Substitutions in a nanobody designed against an archaeal RNA-binding protein

The target was an RNA-binding protein from a Thermoprotei archaeon.

Target sequence: MRGIRNRNTSREDKYGSNTLIILIKRTWHEPAQVHIGKKGITEELIAEIKRQLKKRRVIKVRILPSCIKVLNMDRREIAKRVAEKCNARLAGVRGYTFVIYKV

Starting nanobody, numbered sequentially along the chain: QVQLVESGGGLVQPGGSLRLSCAASRSILIAYYVGWYRQAPGKERESVASHRWGRPPEYADSVKGRFTISRDNAKNTVYLQMNSLKPEDTAVYYCTTQYGSRSPPSWGQGTQVTVSS

Folding the sequences together gives this model.
């Protein structure tokens, strides 16, 4: 029976998925590692986010009120484009924070 | 909103070249759209070159192979390289950006390009 013998494959999938899920849940409850202020989304900001992703795999980013006033842009669009520029995936958006992770 | 200032226009003979610059007051790194339009006297403003997020640059048929849009994100500047200029390229050239896909576009005040012998 092939299904019985795939225990190892299921364990590997579980461990990998479970680890990322745990990291994302934990990251949501931590202070944001990066803040986006009135300078907006600069190359310097993207470089800092990439450095943090190398260290942490999963980070939380906060969009400050001063940035929101300046950009006149939907926060979900900001999150998606920041993730794309960082070669990262978007885990979600909660208020004016978002979580991104390295695949 | 972002302020856009065009420069590099002027008087040039047919066959000549010009490079237009558009300096933005804020980062354009994640802008949905950057582009160049032009308007000749008595005519409607028309798209010349555009660059949308995640897509290759697009050009009006009348300028393909002669004009190139580019950018320097570190300088927050968009360029239009215009080669093999023709009298029909004479117009005021405007830079535009749109940050969000549903945000209103921002426009510069324009720079005059005149192609004449």
């Amino acid at each position: 029976m092939r299904g019985i013998r795939n225990r190892n494959t299921s364990r590997e999938d579980k461990y990998g998925s479970n680890t990322l899920i745990i990291l994302i849940k934990r990251t949501w409850h931590e202070p944001a590692q990066v803040h986006i202020g009135k300078k907006g989304i600069t190359e310097e900001l993207i470089a800092e986010i990439k450095r943090q992703l190398k260290k942490r795999r999963v980070i939380k980013v906060r969009i400050l009120p001063s940035c929101i006033k300046v950009l006149n842009m939907d926060r979900r669009e900001i999150a998606k484009r920041v993730a794309e520029k960082c070669n990262a995936r978007l885990a979600g958006v909660r208020g004016y924070t978002f979580v991104i992770y390295k695949v | 909103q972002v302020q856009l200032v065009e420069s590099g226009g002027g008087l040039v003979q047919p066959g000549g070249s010009l490079r237009l610059s558009c300096a933005a007051s804020r980062s354009i790194l994640i802008a949905y759209y950057v582009g160049w339009y032009r308007q000749a006297p008595g005519k409607e403003r028309e798209s010349v070159a555009s660059h949308r997020w995640g897509r290759p640059p697009e050009y009006a048929d009348s300028v393909k192979g002669r004009f190139t849009i580019s950018r320097d994100n570190a300088k927050n500047t968009v360029y239009l390289q215009m080669n093999s200029l023709k009298p029909e390229d004479t117009a005021v050239y405007y830079c535009t950006t749109q940050y969000g896909s549903r945000s209103p576009p921002s426009w510069g005040q324009g720079t005059q390009v005149t192609v004449s012998s």

All structures, and all judgments of whether a substitution helped, harmed or maintained binding, were computed rather than measured.

The first variant carried Ile30Leu in CDR1. Ile30 packed against target Ile41, Met73 and Arg81, and its backbone hydrogen-bonded to Arg81. The variant ranked far worse than the starting design, and the model could not place it reliably on the target. Because leucine matches isoleucine in size and hydrophobicity, the site probably depended on where the side chain branched.

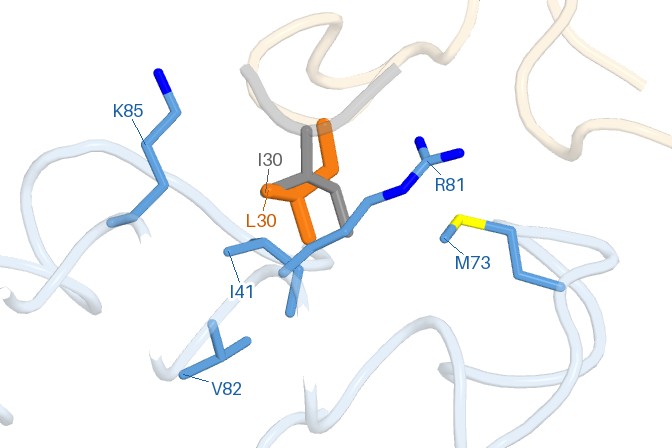
Ile30Leu near target Ile41, Met73 and Arg81, with the old side chain in gray, the new one in orange and target residues in blue. In every panel, a dashed line is a polar contact in that particular model; some don't hold up in repeat predictions, and the text doesn't count them.

Ser27His+Tyr99Val altered CDR1 and CDR3. Ser27 hydrogen-bonded to the backbone of target Ile41 and touched Thr42, while Tyr99 lay against target Leu71 and made a backbone hydrogen bond to Arg81. This variant was less likely to bind, by the model, and its pose was uncertain. Histidine may have been too large or valine too short, but their effects could not be separated.

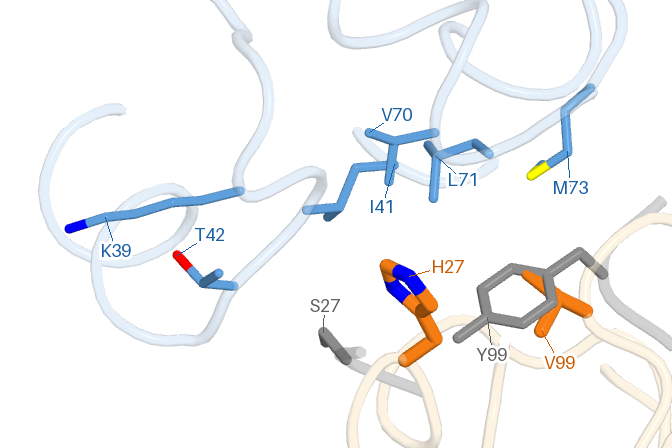
Ser27His+Tyr99Val with target Ile41, Thr42 and Leu71.

Gly100Lys added a long, charged side chain in CDR3, where glycine only grazed target Met73, Glu77 and Arg81. The result was expected to be a much weaker binder, with no dependable pose. The sparse contacts did not explain this, although the loop may have needed glycine's flexibility or close approach to the target.

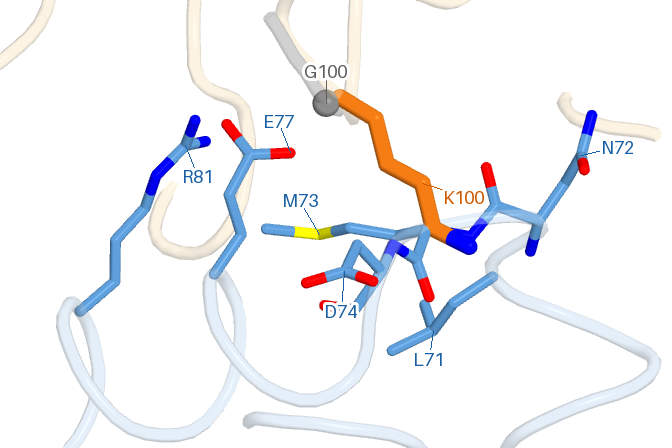
Gly100Lys laid onto the parent pose, near target Met73, Glu77 and Arg81.

Leu29Pro+Tyr32Pro changed CDR1 at Leu29, which rested on target Ile41, Thr42, Glu43 and Lys85, and at Tyr32, which rested on target Arg81. It ranked far worse and yielded no trustworthy complex. Proline restricts the backbone and lacks an amide hydrogen, so either substitution could have distorted the loop.

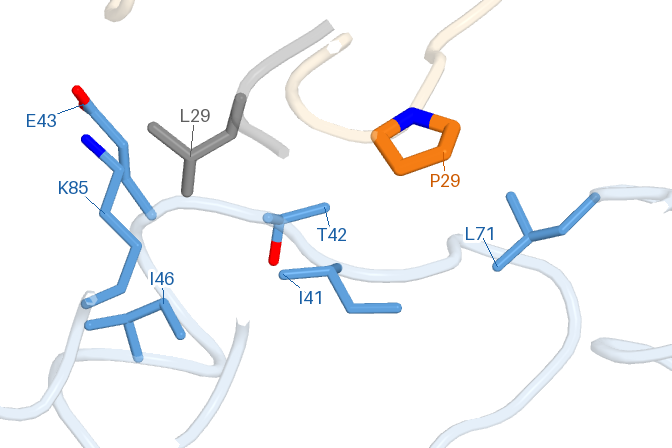
Leu29Pro laid onto the parent pose, near target Ile41, Thr42, Glu43 and Lys85.

In Arg26Met+Ser103His, the replaced residues were Arg26 of CDR1, which touched target Val70, and Ser103 of CDR3, which hydrogen-bonded to the backbone of target Asn72. The variant was expected to be a stronger binder and became the parent sequence. Met26 covered target Val70 and Leu71, and His103 packed on target Asn72 and Met73. Backbone-to-backbone hydrogen bonds also appeared from binder Ser27 to target Lys39 and from binder Gly100 to target Asn72. Broader packing may have seated both loops more closely, though neither substitution could be credited alone.

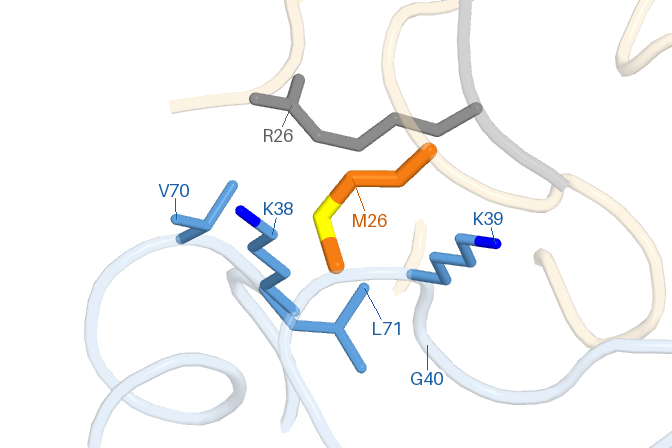
Arg26Met beside target Lys39, Val70 and Leu71.

Leu29Ile+Trp53Gln involved the leucine lying on target Ile41, Thr42, Glu43 and Lys85, and a CDR2 tryptophan that packed on target Arg81, Glu84 and Lys85 and hydrogen-bonded to Glu84. By the model, the variant was far less likely to bind, and no reliable pose emerged. Loss of the broad indole ring, altered branching at position 29, or both could have been responsible.

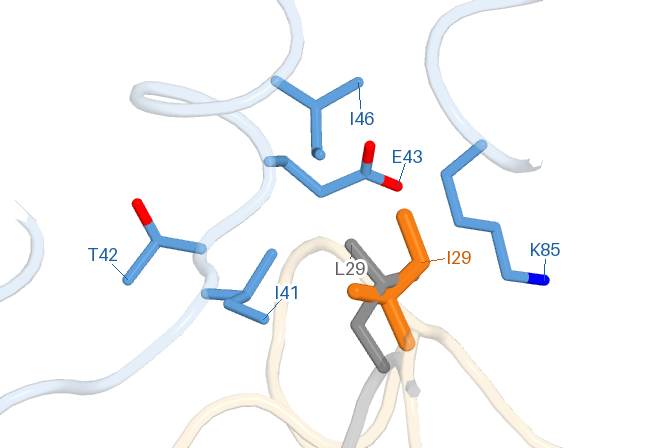
Leu29Ile among target Ile41, Thr42, Glu43 and Lys85.

Tyr32Glu put an acid in place of the CDR1 ring that lay against target Arg81. This variant ranked better and was adopted as the parent sequence. Glu32 formed a salt bridge with Arg81, while also coming close to the like charge of target Glu77. The attraction apparently outweighed both that repulsion and the loss of aromatic packing.

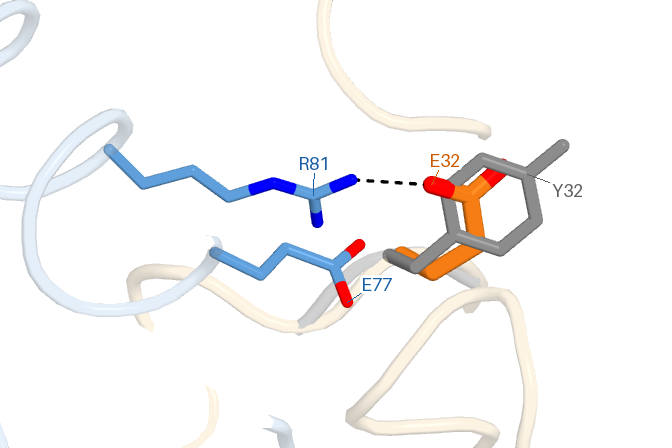
Tyr32Glu with target Glu77 and Arg81.

Tyr33Leu+Ser101Thr combined a CDR1 position that had no consistent target contact with a CDR3 serine that hydrogen-bonded to target Glu77 through both backbone and side chain. The variant was more likely to bind, by the model, and both substitutions entered the parent sequence. Thr101 kept those bonds and added packing on Glu77, and binder His103 gained a hydrogen bond to the backbone of target Asn72. Leu33 still made no steady contact. Threonine's extra methyl group offered a plausible explanation, but an indirect effect of Leu33 was not excluded.

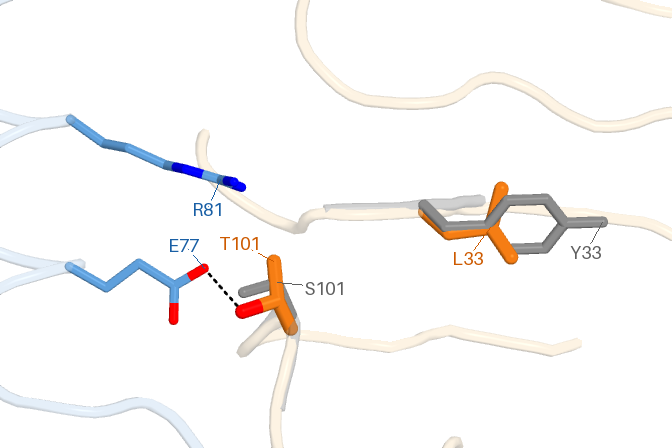
Tyr33Leu+Ser101Thr, with target Glu77 and Arg81.

Thr101Asn then exchanged the hydroxyl and methyl groups that met target Glu77 for an amide. The variant was expected to be a weaker binder than the parent sequence. Asn101 retained only the backbone bond to Glu77, and binder His103 lost its bond to target Asn72. A short side chain bearing a hydroxyl seemed better matched to this carboxylate.

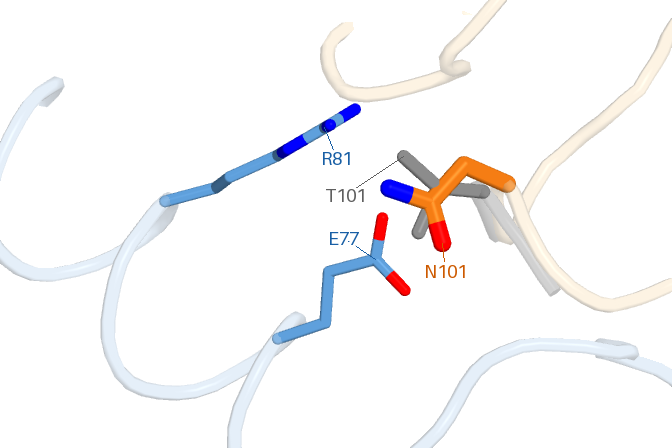
Thr101Asn beside target Glu77 and Arg81.

Ile30Ser+Tyr99Gly reduced two large side chains. In the parent sequence, Ile30 contacted target Ile41, Met73, Ile78 and Arg81, and Tyr99 covered target Leu71 and Met73. The pair ranked far worse, leaving the binder without a well-defined position. Both substitutions removed nonpolar surface from around target Met73, which probably left that patch poorly covered.

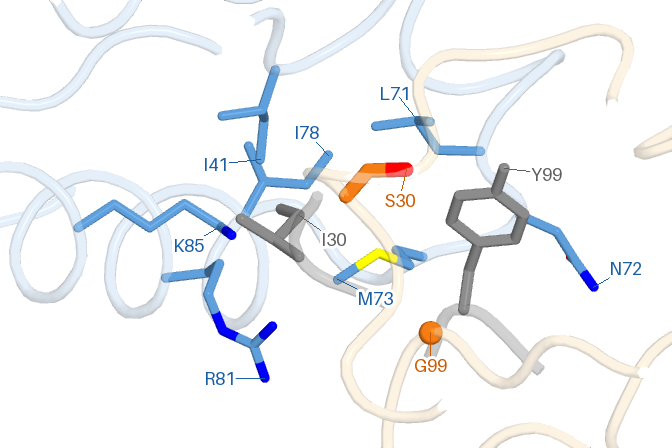
Ile30Ser+Tyr99Gly with target Ile41, Leu71, Met73, Ile78 and Arg81.

Trp53Tyr substituted a smaller aromatic ring for the indole, which by then packed on target Arg81, Glu84 and Lys85 without a hydrogen bond. The model made this variant less likely to bind. Tyr53 still touched Arg81 and Lys85, but hydrogen-bonded to Glu84 instead of packing on it, and binder Arg102 gained a salt bridge with target Asp74. These polar gains apparently did not make up for the smaller ring surface.

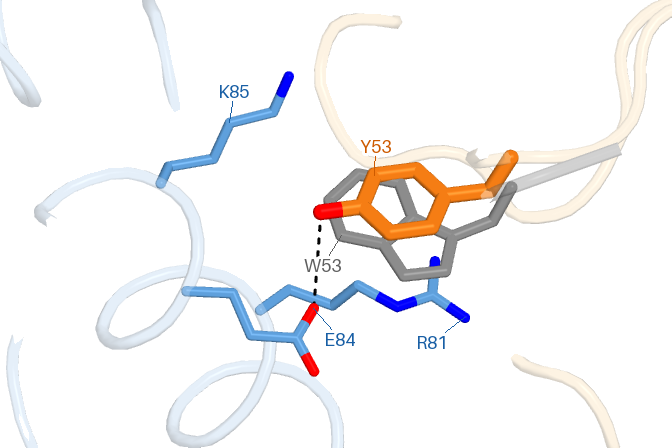
Trp53Tyr against target Arg81, Glu84 and Lys85.

Met26Arg+Trp53Phe restored arginine where methionine covered target Val70 and Leu71, and placed phenylalanine where tryptophan spanned target Arg81, Glu84 and Lys85. A much weaker binder was expected, and the model did not settle on a pose. Phenylalanine has neither the breadth of tryptophan nor the hydroxyl of tyrosine, but the returning arginine may have contributed too.

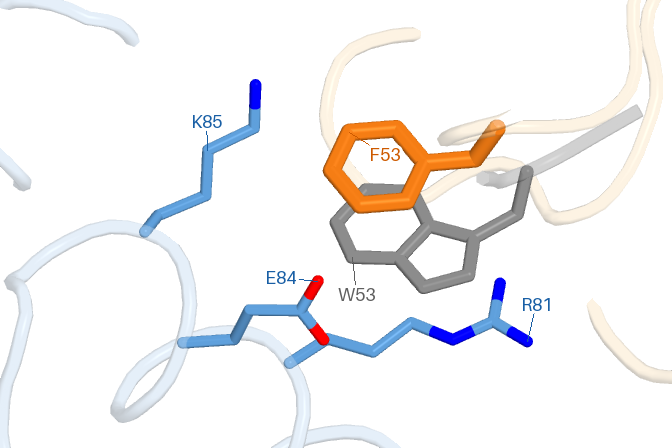
Trp53Phe laid onto the parent pose, near target Arg81, Glu84 and Lys85.

Tyr99Glu+Gly100Val changed adjacent CDR3 residues, the tyrosine over target Leu71 and Met73 and the glycine whose backbone bonded to that of target Asn72. The variant ranked far worse and could not be positioned with confidence. A carboxylate would suit the nonpolar patch poorly, and a branched side chain could obstruct the backbone pairing. Either might have accounted for the loss.

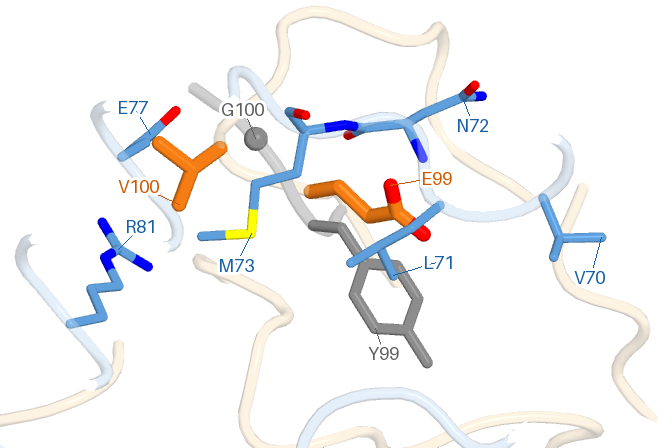
Tyr99Glu+Gly100Val laid onto the parent pose, near target Leu71, Asn72 and Met73.

Ser27Arg lengthened a CDR1 residue that paired backbone to backbone with target Lys39, hydrogen-bonded to the backbone of Ile41 and touched Thr42. It was far less likely to bind, by the model. Arg27 still touched Thr42, but its only hydrogen bond ran from its side chain to the Lys39 backbone. Binder framework residue Asn73 lost contact with target Glu43, and binder Tyr99 with target Leu71 and Met73. These distant losses suggested that the bulky side chain had shifted the whole nanobody.

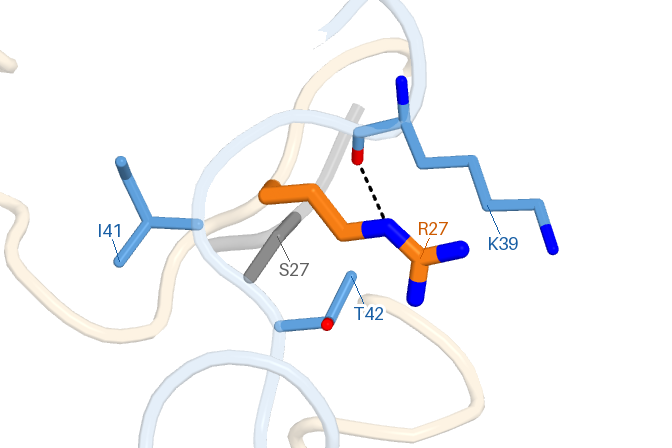
Ser27Arg beside target Lys39, Ile41 and Thr42.

Met26Arg+His103Ser returned two positions to their starting residues. Met26 had covered target Val70 and Leu71, and His103 had packed on target Asn72 and Met73 while bonding to the Asn72 backbone. The variant ranked worse. Arg26 reached only Val70, and Ser103 kept only the hydrogen bond. Binder Trp53 regained its bond to target Glu84, but the backbone pairings of binder Ser27 and Gly100 disappeared. This supported the inference that Met26 and His103, as a pair, helped to seat the loops.

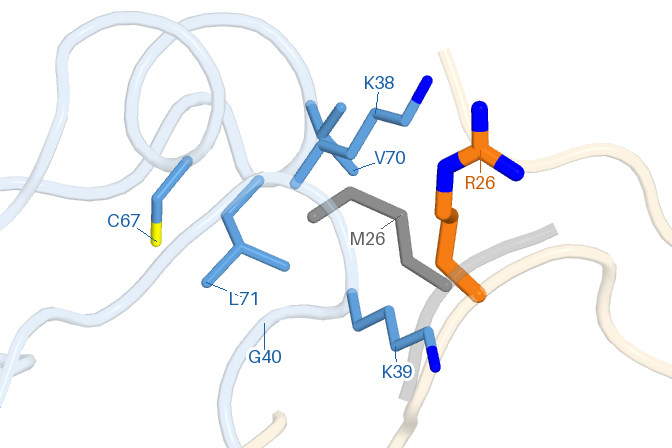
Met26Arg near target Lys39, Val70 and Leu71.

Leu29Tyr introduced an aromatic ring at the CDR1 position bordered by target Ile41, Thr42, Glu43 and Lys85. This variant was expected to be a far weaker binder. Tyr29 kept the contacts with Thr42, Glu43 and Lys85 but touched Ile46 instead of Ile41, and binder His103 lost its hydrogen bond to target Asn72. The ring was probably too large to sit where leucine had.

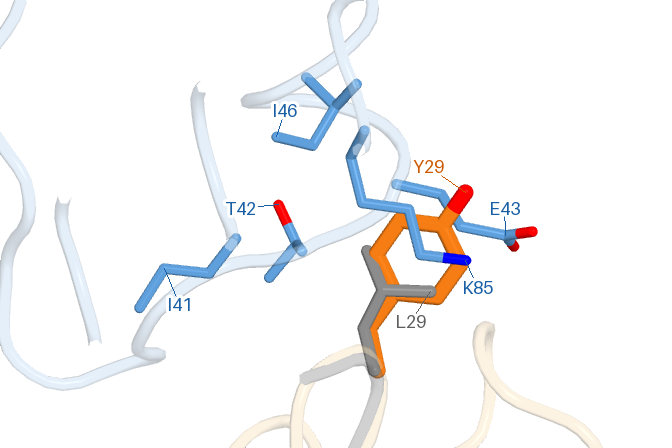
Leu29Tyr among target Ile41, Thr42, Glu43, Ile46 and Lys85.

Ser27Ile placed a branched, nonpolar residue where serine hydrogen-bonded to the backbones of target Lys39 and Ile41. The variant ranked far worse and had no credible pose. Isoleucine could not supply the side-chain bond to Ile41 and, like histidine and arginine, probably needed more room than the site offered.

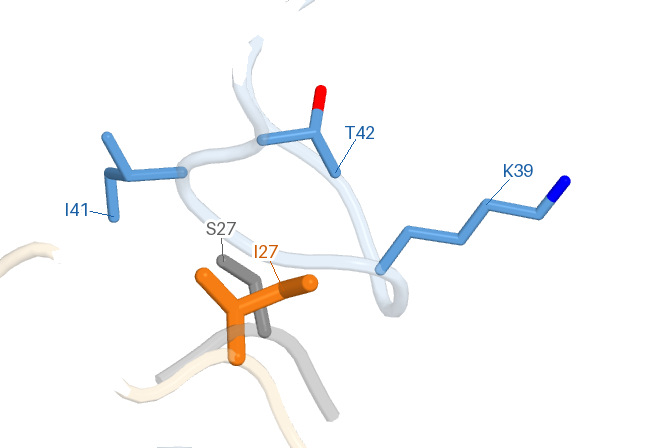
Ser27Ile next to target Lys39, Ile41 and Thr42.

Leu29Ile+Gly100Leu altered the leucine packed between target Ile41 and Lys85 and the glycine paired with the backbone of target Asn72. Binding was far less likely, by the model, and the placement of the nanobody was unresolved. Every replacement of Gly100 had fared badly, consistent with a lack of space there. Leu29Ile was never tested alone, so its share remained unknown.

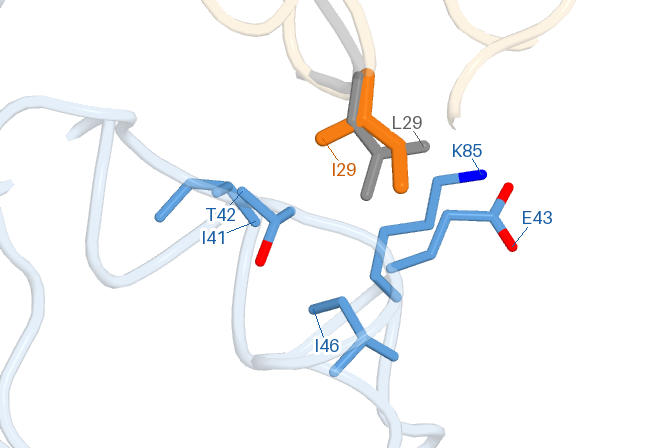
Leu29Ile with target Ile41, Thr42, Glu43 and Lys85.

Glu32Asp shortened the CDR1 acid that formed a salt bridge with target Arg81 and lay near target Glu77. The variant was expected to be a much weaker binder, and no dependable complex was obtained. Since the charge was unchanged, the likely cause was geometric: with one less methylene, aspartate may have failed to reach Arg81 while remaining exposed to repulsion from Glu77.

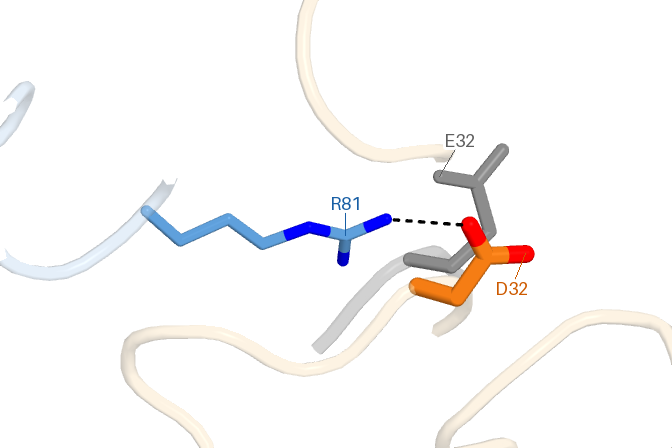
Glu32Asp beside target Arg81.

The best design overall was the parent sequence established by the eighth variant, carrying Arg26Met+Tyr32Glu+Tyr33Leu+Ser101Thr+Ser103His. It ranked far better than the starting design, and its interface was predicted with confidence.

Final sequence: QVQLVESGGGLVQPGGSLRLSCAASMSILIAELVGWYRQAPGKERESVASHRWGRPPEYADSVKGRFTISRDNAKNTVYLQMNSLKPEDTAVYYCTTQYGTRHPPSWGQGTQVTVSS

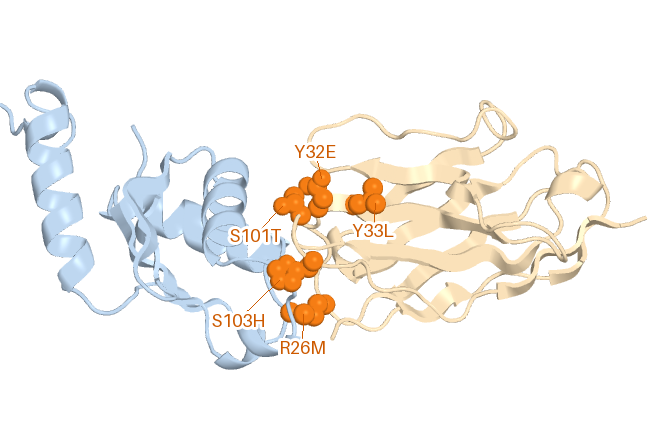
The final complex, with the target in pale blue, the binder in pale orange and side chains that differ from the start as orange spheres.

Overall, the predictions favored closely fitted nonpolar packing led by CDR1. Binder Leu29 and Ile30 met the target surface around Ile41, with Ile30 also reaching Met73, Ile78 and Arg81. Binder Met26, Tyr99 and His103 covered the target stretch from Val70 to Met73, although the evidence for each came from paired substitutions. Tryptophan was the preferred residue at binder position 53, lying across target Arg81, Glu84 and Lys85.

The favored polar contacts had narrow geometric requirements. Target Arg81 was best served by an acid of glutamate's length at binder position 32, and target Glu77 by a small hydroxyl-bearing residue at 101, threonine in the best design. The exposed backbone of target Lys39, Ile41 and Asn72 called for small partners, serine at binder position 27 and glycine at 100. The predictions argued against added bulk at binder positions 27, 29 and 100, smaller rings at 53, prolines in CDR1, and loss of nonpolar surface at 30 and 99. Even conservative exchanges, such as Ile30Leu and Glu32Asp, were predicted to be very costly.